The target is a bacterial pyridoxamine 5'-phosphate oxidase family protein.

Target sequence: MNEENDLRKQLHELLEDQRLAVISTRTGDQPYSNLICFAPSNDLRHILFATTRATRKYANLMKESQIALLVDNRSHGPADPFRALALTALGKAVELKGTEAEQARGIYIARHPHLQEFVSSPSTALFRMNVEKYILVRRFQDVIELQVTP

Starting minibinder: GASPEAKREFREKLLERLEEQVKATKGAPPKEIRYKAMEVILKLVYRAKMAGFTAEQVYEIVREVLNELVKKGDITKEQAKVYLGFAEIAYNF

Folding the sequences together gives this model.
């Protein structure tokens, strides 16, 4: 219980502190990776992201909802391996529509106001990842998993 | 492809906004400086893409502006490498 609460705090801090994630999508057995801006939910259950519809990641997401997101903190400052964190979120993404998309767009813009034009464009799809598991990798290959339950 | 006038306008705006950001974040922690620069670049590169700029046009103009800022001493060569990466990311959103 106390260890899970400490883990959740660490995950929350990393996700709140970072702006970019590597998204991994696939077509059939072929993985494809690229970068996106993300907005996490406070309860760690959801991660919002957006992409234009004319991208390979959008085409992949229309066929296969399972994704991974990778977030790390090594690009921010001194190369201290004891403070390096890498976080993988595993789950499924759904494209948001209607009222749900309007609400999520507001949340996304609050985090990324500089992307308001991008995320508001009709050519841009907004997705919610429903996170099923987090995998945190810390110094010395310390691997910690958190299952996300309702 | 973007017209010569559109390219000049993008170059001038990018230079102006990055110079403003450098002044506004003088003395700030390195992470804050980097994120503020990222915000400028992501916004303007998206606008350039929507205005019909090719990836090559965006890359060359952003590189030119960043090199000018390095020569002026406004940013380091290492910062310029990172900022050029933000432009690539934004173009591929």
């Amino acid at each position: 219980m106390n260890e899970e609460n400490d883990l959740r705090k660490q995950l929350h801090e990393l996700l709140e502190d970072q702006r970019l994630a590597v998204i991994s999508t696939r077509t059939g057995d072929q993985p494809y990776s690229n970068l996106i801006c993300f907005a996490p939910s406070n309860d760690l259950r959801h991660i919002l992201f957006a992409t234009t519809r004319a991208t390979r990641k959008y085409a992949n997401l229309m066929k296969e909802s399972q994704i991974a997101l990778l977030v790390d903190n090594r690009s921010h400052g001194p190369a201290d391996p004891f403070r390096a964190l890498a976080l993988t979120a595993l789950g499924k993404a759904v494209e948001l529509k209607g009222t749900e998309a309007e609400q999520a767009r507001g949340i996304y813009i609050a985090r990324h106001p500089h992307l308001q034009e991008f995320v508001s464009s009709p050519s841009t799809a907004l997705f919610r990842m429903n996170v099923e598991k987090y995998i945190l990798v810390r110094r010395f290959q310390d691997v910690i998993e958190l299952q996300v339950t309702p | 492809g973007a017209s010569p006038e559109a390219k000049r306008e993008f170059r001038e705006k990018l230079l102006e906004r990055l110079e403003e950001q450098v002044k506004a974040t003088k003395g700030a922690p390195p992470k804050e400086i980097r994120y503020k620069a990222m915000e400028v670049i992501l916004k303007l590169v998206y606008r350039a893409k929507m205005a019909g700029f090719t990836a090559e046009q965006v890359y060359e103009i952003v590189r030119e502006v960043l090199n000018e800022l390095v020569k002026k001493g406004d940013i380091t060569k290492e910062q310029a490498k990172v900022y050029l990466g933000f432009a690539e990311i934004a173009y591929n959103f």

Nothing here is measured: every structure and every effect on binding is a computed prediction.

## Design 1: L42→M

Q: L42, on the binder's second helix, rests against target H114 and L115. Would L42→M make the binder better?

A: Probably, yes, and it becomes the incumbent, the design to beat. Methionine brushes target L20, C37, H114 and L115, so its flexible chain may suit this largely nonpolar patch.

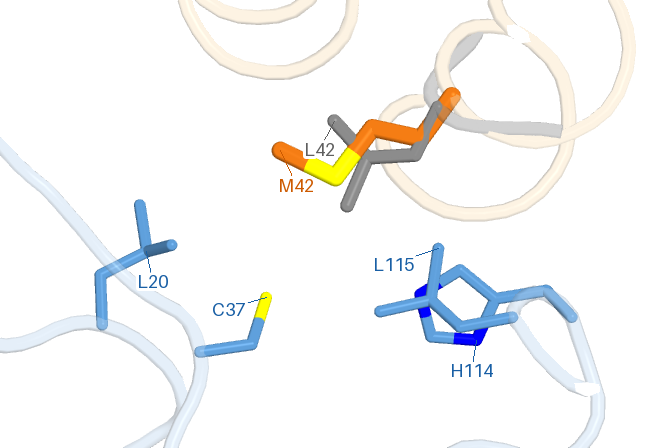
L42→M near target L20, C37, H114 and L115, with the old side chain gray, the new one orange and target residues blue. In every panel, a dashed line is a polar contact in that particular model; some don't hold up in repeat predictions, and the text doesn't count them.

## Design 2: Y35→S

Q: Binder Y35 lies against target R19 and hydrogen-bonds to Q18 and the D17 backbone. With Y35→S, would the complex be more or less stable?

A: Less stable, the model predicts. Serine only grazes R19 and is presumably too short to keep either bond.

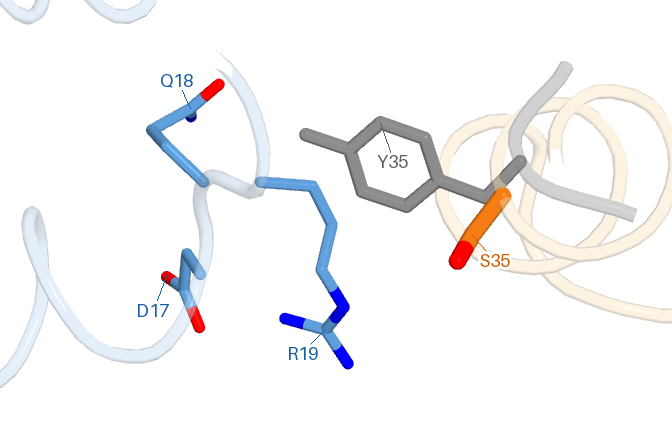
Y35→S beside target D17, Q18 and R19.

## Design 3: Y35→K + R47→F

Q: Binder Y35 meets target D17, Q18 and R19, while binder R47 forms a salt bridge with target E117. Can Y35→K + R47→F out-bind the incumbent?

A: No, it is predicted to fall far short. No reliable placement emerges, so contacts cannot tell us which substitution is responsible.

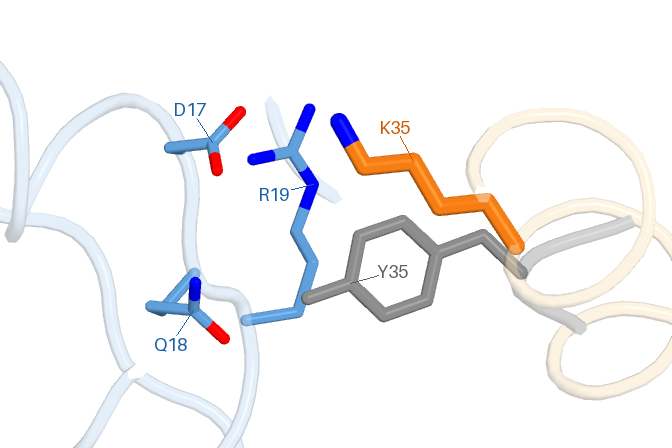
Y35→K beside target D17, Q18 and R19.

## Design 4: I89→L

Q: I89, on the binder's fourth helix, touches target L35. Would I89→L improve the binder?

A: Probably not; it looks worse. Leucine reaches target L20 as well as L35, but binder N92 loses its backbone hydrogen bond to target K57. The altered branching may nudge the helix end.

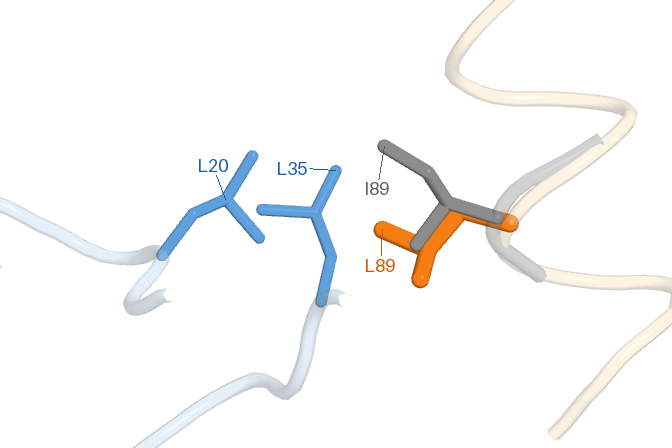
I89→L near target L20 and L35.

## Design 5: F86→P

Q: Binder F86, on the same helix, leans on target L20. Would F86→P leave the complex more or less stable?

A: Less stable, by prediction. Proline makes no lasting target contact, and binder M38 loses touch with target R19. Lacking a backbone NH, proline may also distort the helix.

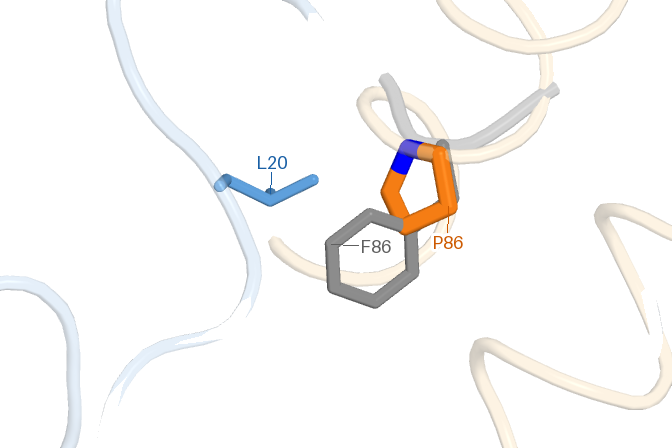
F86→P beside target L20.

## Design 6: N92→L

Q: The backbone of binder N92 hydrogen-bonds to target K57. Can the N92→L variant out-bind the incumbent?

A: No, its predicted binding is far poorer. Leucine merely skims K57, without the bond. Asparagine may help hold the backbone in a suitable shape.

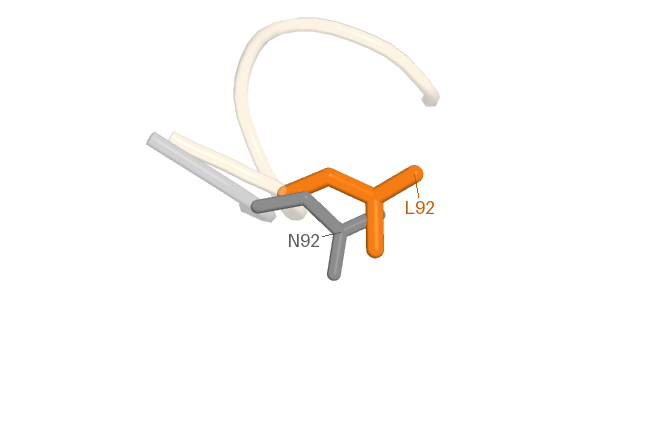
N92→L, with no target residue near enough to draw.

## Design 7: M38→V + E39→L

Q: On the binder's second helix, M38 contacts target R19 and L20, and E39 contacts target H114. Would M38→V + E39→L make a better binder?

A: Probably not; it looks much worse. The model cannot place this binder with confidence. Valine's shorter reach and weaker helix preference might matter, but neither substitution is tested alone.

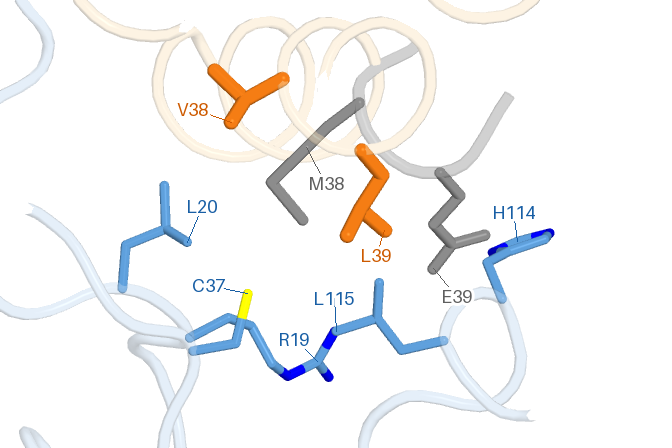
M38→V + E39→L near target R19, L20, C37, H114 and L115.

## Design 8: F93→L

Q: The binder's last residue, F93, nestles against target L115 and F118 while its backbone hydrogen-bonds to target T51 and T52. With F93→L, is the complex more or less stable?

A: More stable, the model predicts, and this becomes the incumbent. Leucine keeps both nonpolar contacts and backbone bonds to both threonines, while binder M42 settles against target H114. A smaller hydrophobic group may fit more comfortably.

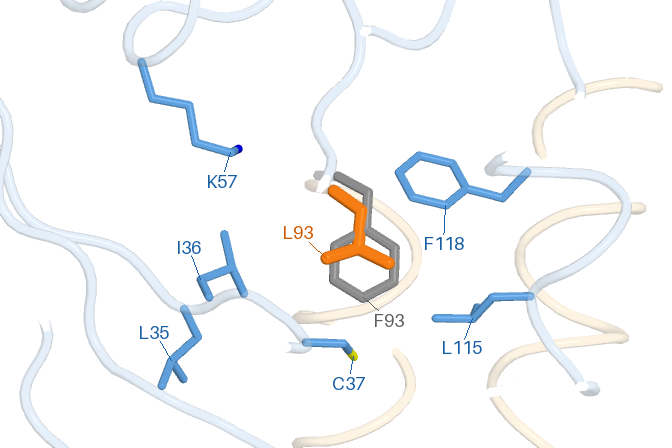
F93→L among target L35, I36, C37, K57, L115 and F118.

## Design 9: Y35→N + E39→Q

Q: Binder Y35 now touches target R19 and H76 and bonds to the D17 backbone; binder E39 touches target H114. Can Y35→N + E39→Q out-bind the incumbent?

A: No, it is expected to fall short. Glutamine keeps the H114 contact, but asparagine only brushes R19. The lost tyrosine is a plausible cause, as with serine.

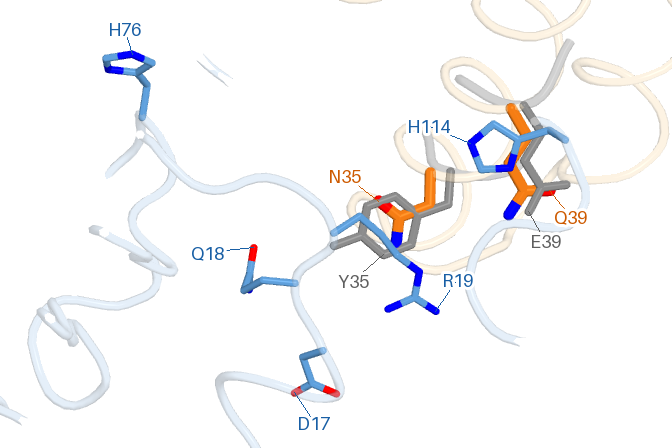
Y35→N + E39→Q near target D17, Q18, R19, H76 and H114.

## Design 10: E39→Q + V58→A

Q: Binder E39 rests on target H114, while V58, on the binder's third helix, has no consistent target contact. Would E39→Q + V58→A improve the binder?

A: Probably, yes, and both substitutions enter the incumbent. Glutamine still meets H114, alanine finds no target partner, and binder R34 leaves target H76. These contacts do not explain the gain, and neither substitution can take sole credit.

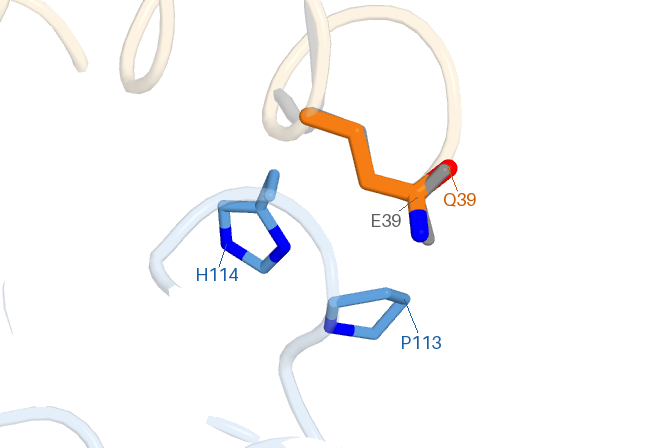
E39→Q beside target P113 and H114.

## Design 11: Q39→T

Q: Binder Q39 lies against target H114. Would Q39→T make the complex more or less stable?

A: About equally stable in the model, so the incumbent stays. Threonine also reaches H114, suggesting that this contact does not need glutamine's length.

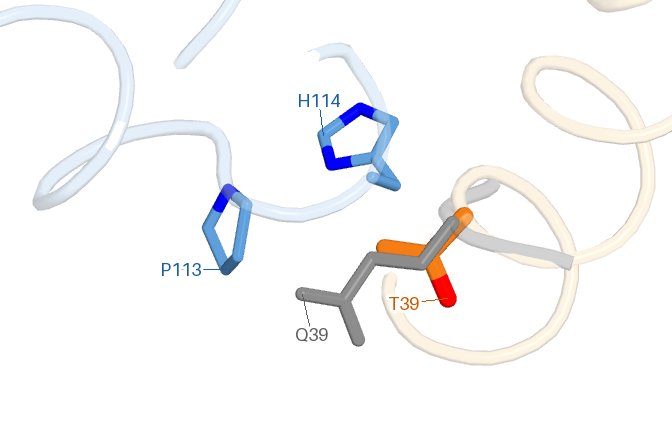
Q39→T beside target P113 and H114.

## Design 12: N92→T

Q: Binder N92 still holds target K57 through its backbone. Can N92→T out-bind the incumbent?

A: No, predicted binding is weaker. Threonine keeps that bond, but binder L93 loses its backbone bond to target T51. Like leucine here, threonine may disturb the shape of the chain's end.

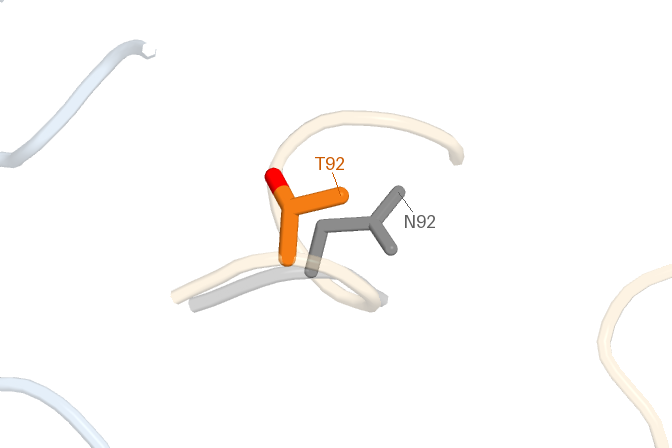
N92→T, with no target residue within drawing range.

## Design 13: Y46→L

Q: Y46, on the binder's second helix, covers target E117 and F118. Would Y46→L make the binder better?

A: Probably not; it looks unchanged, and Y46 stays. Leucine retains F118, while binder M50 picks up E117. The aromatic ring appears dispensable.

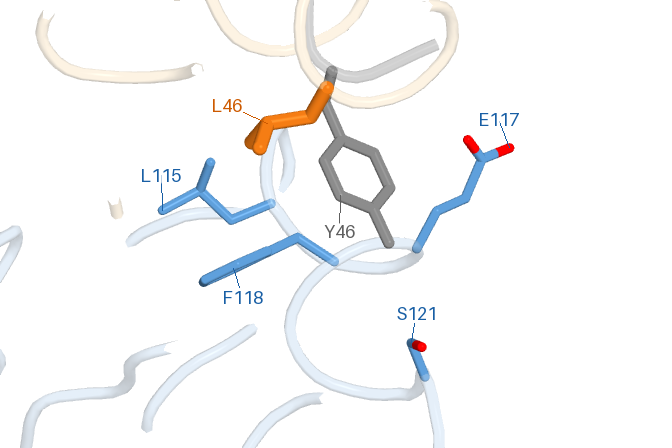
Y46→L near target L115, E117, F118 and S121.

## Design 14: F86→M + I89→L

Q: Binder F86 now grazes target L20, and binder I89 sits on target L35. With F86→M + I89→L, would the complex be more or less stable?

A: Far less stable, by prediction. Methionine has no persistent target contact, while leucine touches L20 and L35. I89→L alone hurts an earlier incumbent, and removing the ring may further unsettle the helix.

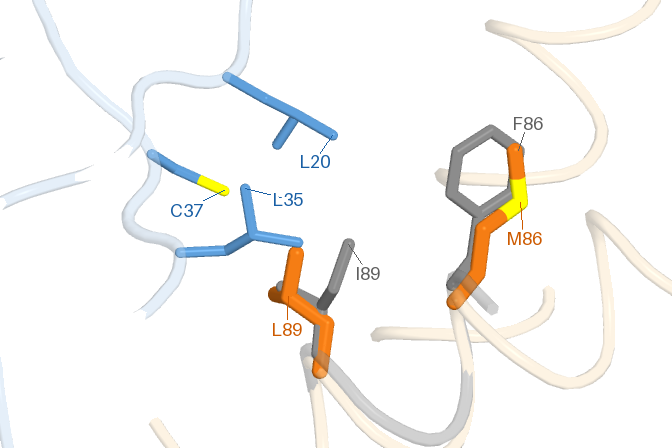
F86→M + I89→L near target L20, L35 and C37.

## Design 15: L93→V

Q: Binder L93 presses against target L115 and F118, with backbone bonds to target T51, T52 and K57. Can L93→V out-bind the incumbent?

A: No, it is computed to fall far short, with no dependable bound arrangement. Valine, shorter than leucine or phenylalanine, may be unable to reach the nonpolar patch while its backbone makes those bonds.

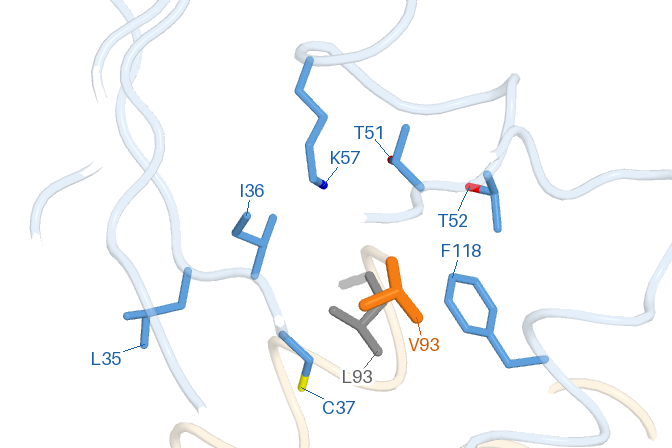
L93→V among target L35, I36, C37, T51, T52, K57 and F118.

## Design 16: Y35→D + Q39→Y

Q: Binder Y35 now rests on target R19 and bonds to the target's R111 backbone; binder Q39 meets target H114. Would Y35→D + Q39→Y improve the binder?

A: Probably not; it looks worse. The new tyrosine touches R19 and H114 and hydrogen-bonds to target H112, but aspartate holds nothing consistently. The added contacts apparently cannot offset the losses.

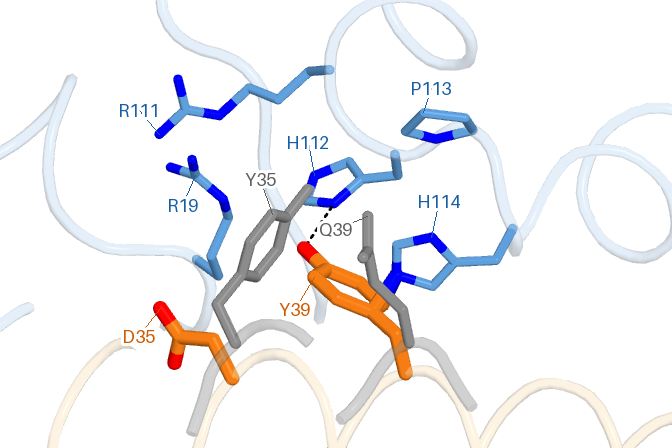
Y35→D + Q39→Y near target R19, R111, H112, P113 and H114.

## Design 17: Y35→M + M38→E

Q: Binder Y35 engages target R19 and R111, and binder M38 spans target R19 and L20. Would Y35→M + M38→E leave the complex more or less stable?

A: Less stable, the model predicts. Position 35 loses its hold, and glutamate only skims target H114. Removing the ring and putting a charge near nonpolar L20 could each contribute.

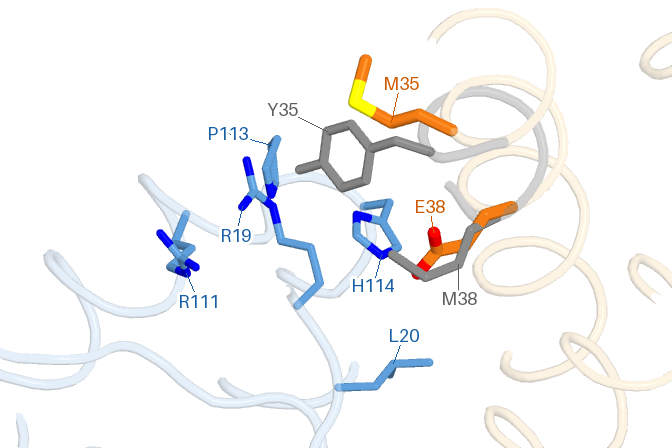
Y35→M + M38→E near target R19, L20, R111, P113 and H114.

## Design 18: Y46→V

Q: Binder Y46 contacts target E117 and F118. Can Y46→V out-bind the incumbent?

A: No, the prediction is a tie, and the incumbent stands. Valine, like leucine, keeps only F118, so a modest nonpolar contact seems sufficient.

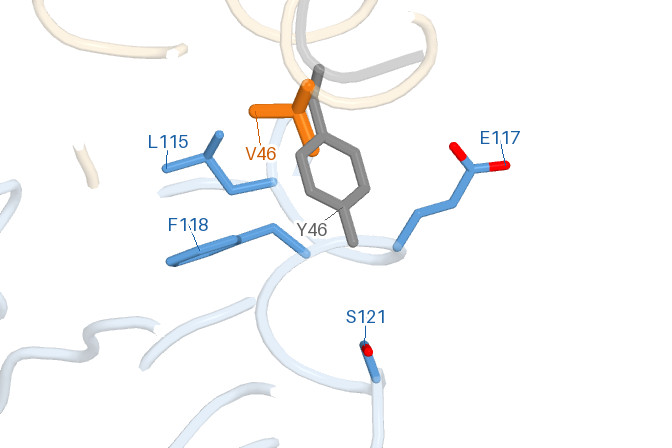
Y46→V near target L115, E117, F118 and S121.

## What this target wants

The best overall is design 10, which carries L42→M + F93→L + E39→Q + V58→A and is predicted to bind far better than the start.

Final sequence: GASPEAKREFREKLLERLEEQVKATKGAPPKEIRYKAMQVIMKLVYRAKMAGFTAEQAYEIVREVLNELVKKGDITKEQAKVYLGFAEIAYNL

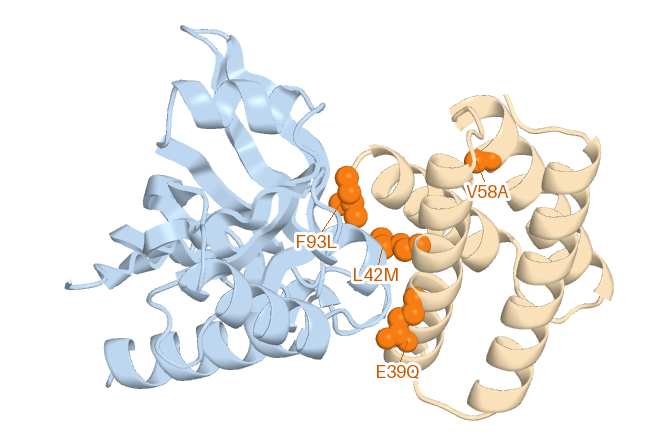
The final complex, with the target pale blue, the binder pale orange and side chains that differ from the start as orange spheres.

The predictions favor a binder whose chain ends in leucine at 93, with its side chain against target L115 and F118 and its backbone bonded to target T51, T52 and K57. Phenylalanine does less well there, and valine far worse. Leading up to it, they favor keeping binder N92, I89 against target L35, and F86 near target L20.

Along the binder's second helix, they favor tyrosine at 35 against target R19, methionine at 38 over target R19 and L20, and methionine at 42 against target C37 and H114. The case for M38 rests only on paired substitutions. Position 39 accepts polar glutamine or threonine, and position 46 accepts tyrosine, leucine or valine against target F118. Binder K31 and R47 form modelled salt bridges with target D17 and E117, though neither is tested alone.

The predictions argue against replacing Y35 or N92, putting proline at 86, or shortening L93. They also caution against trusting an extra contact: leucine at 89 touches more target residues than isoleucine, yet is expected to bind less well.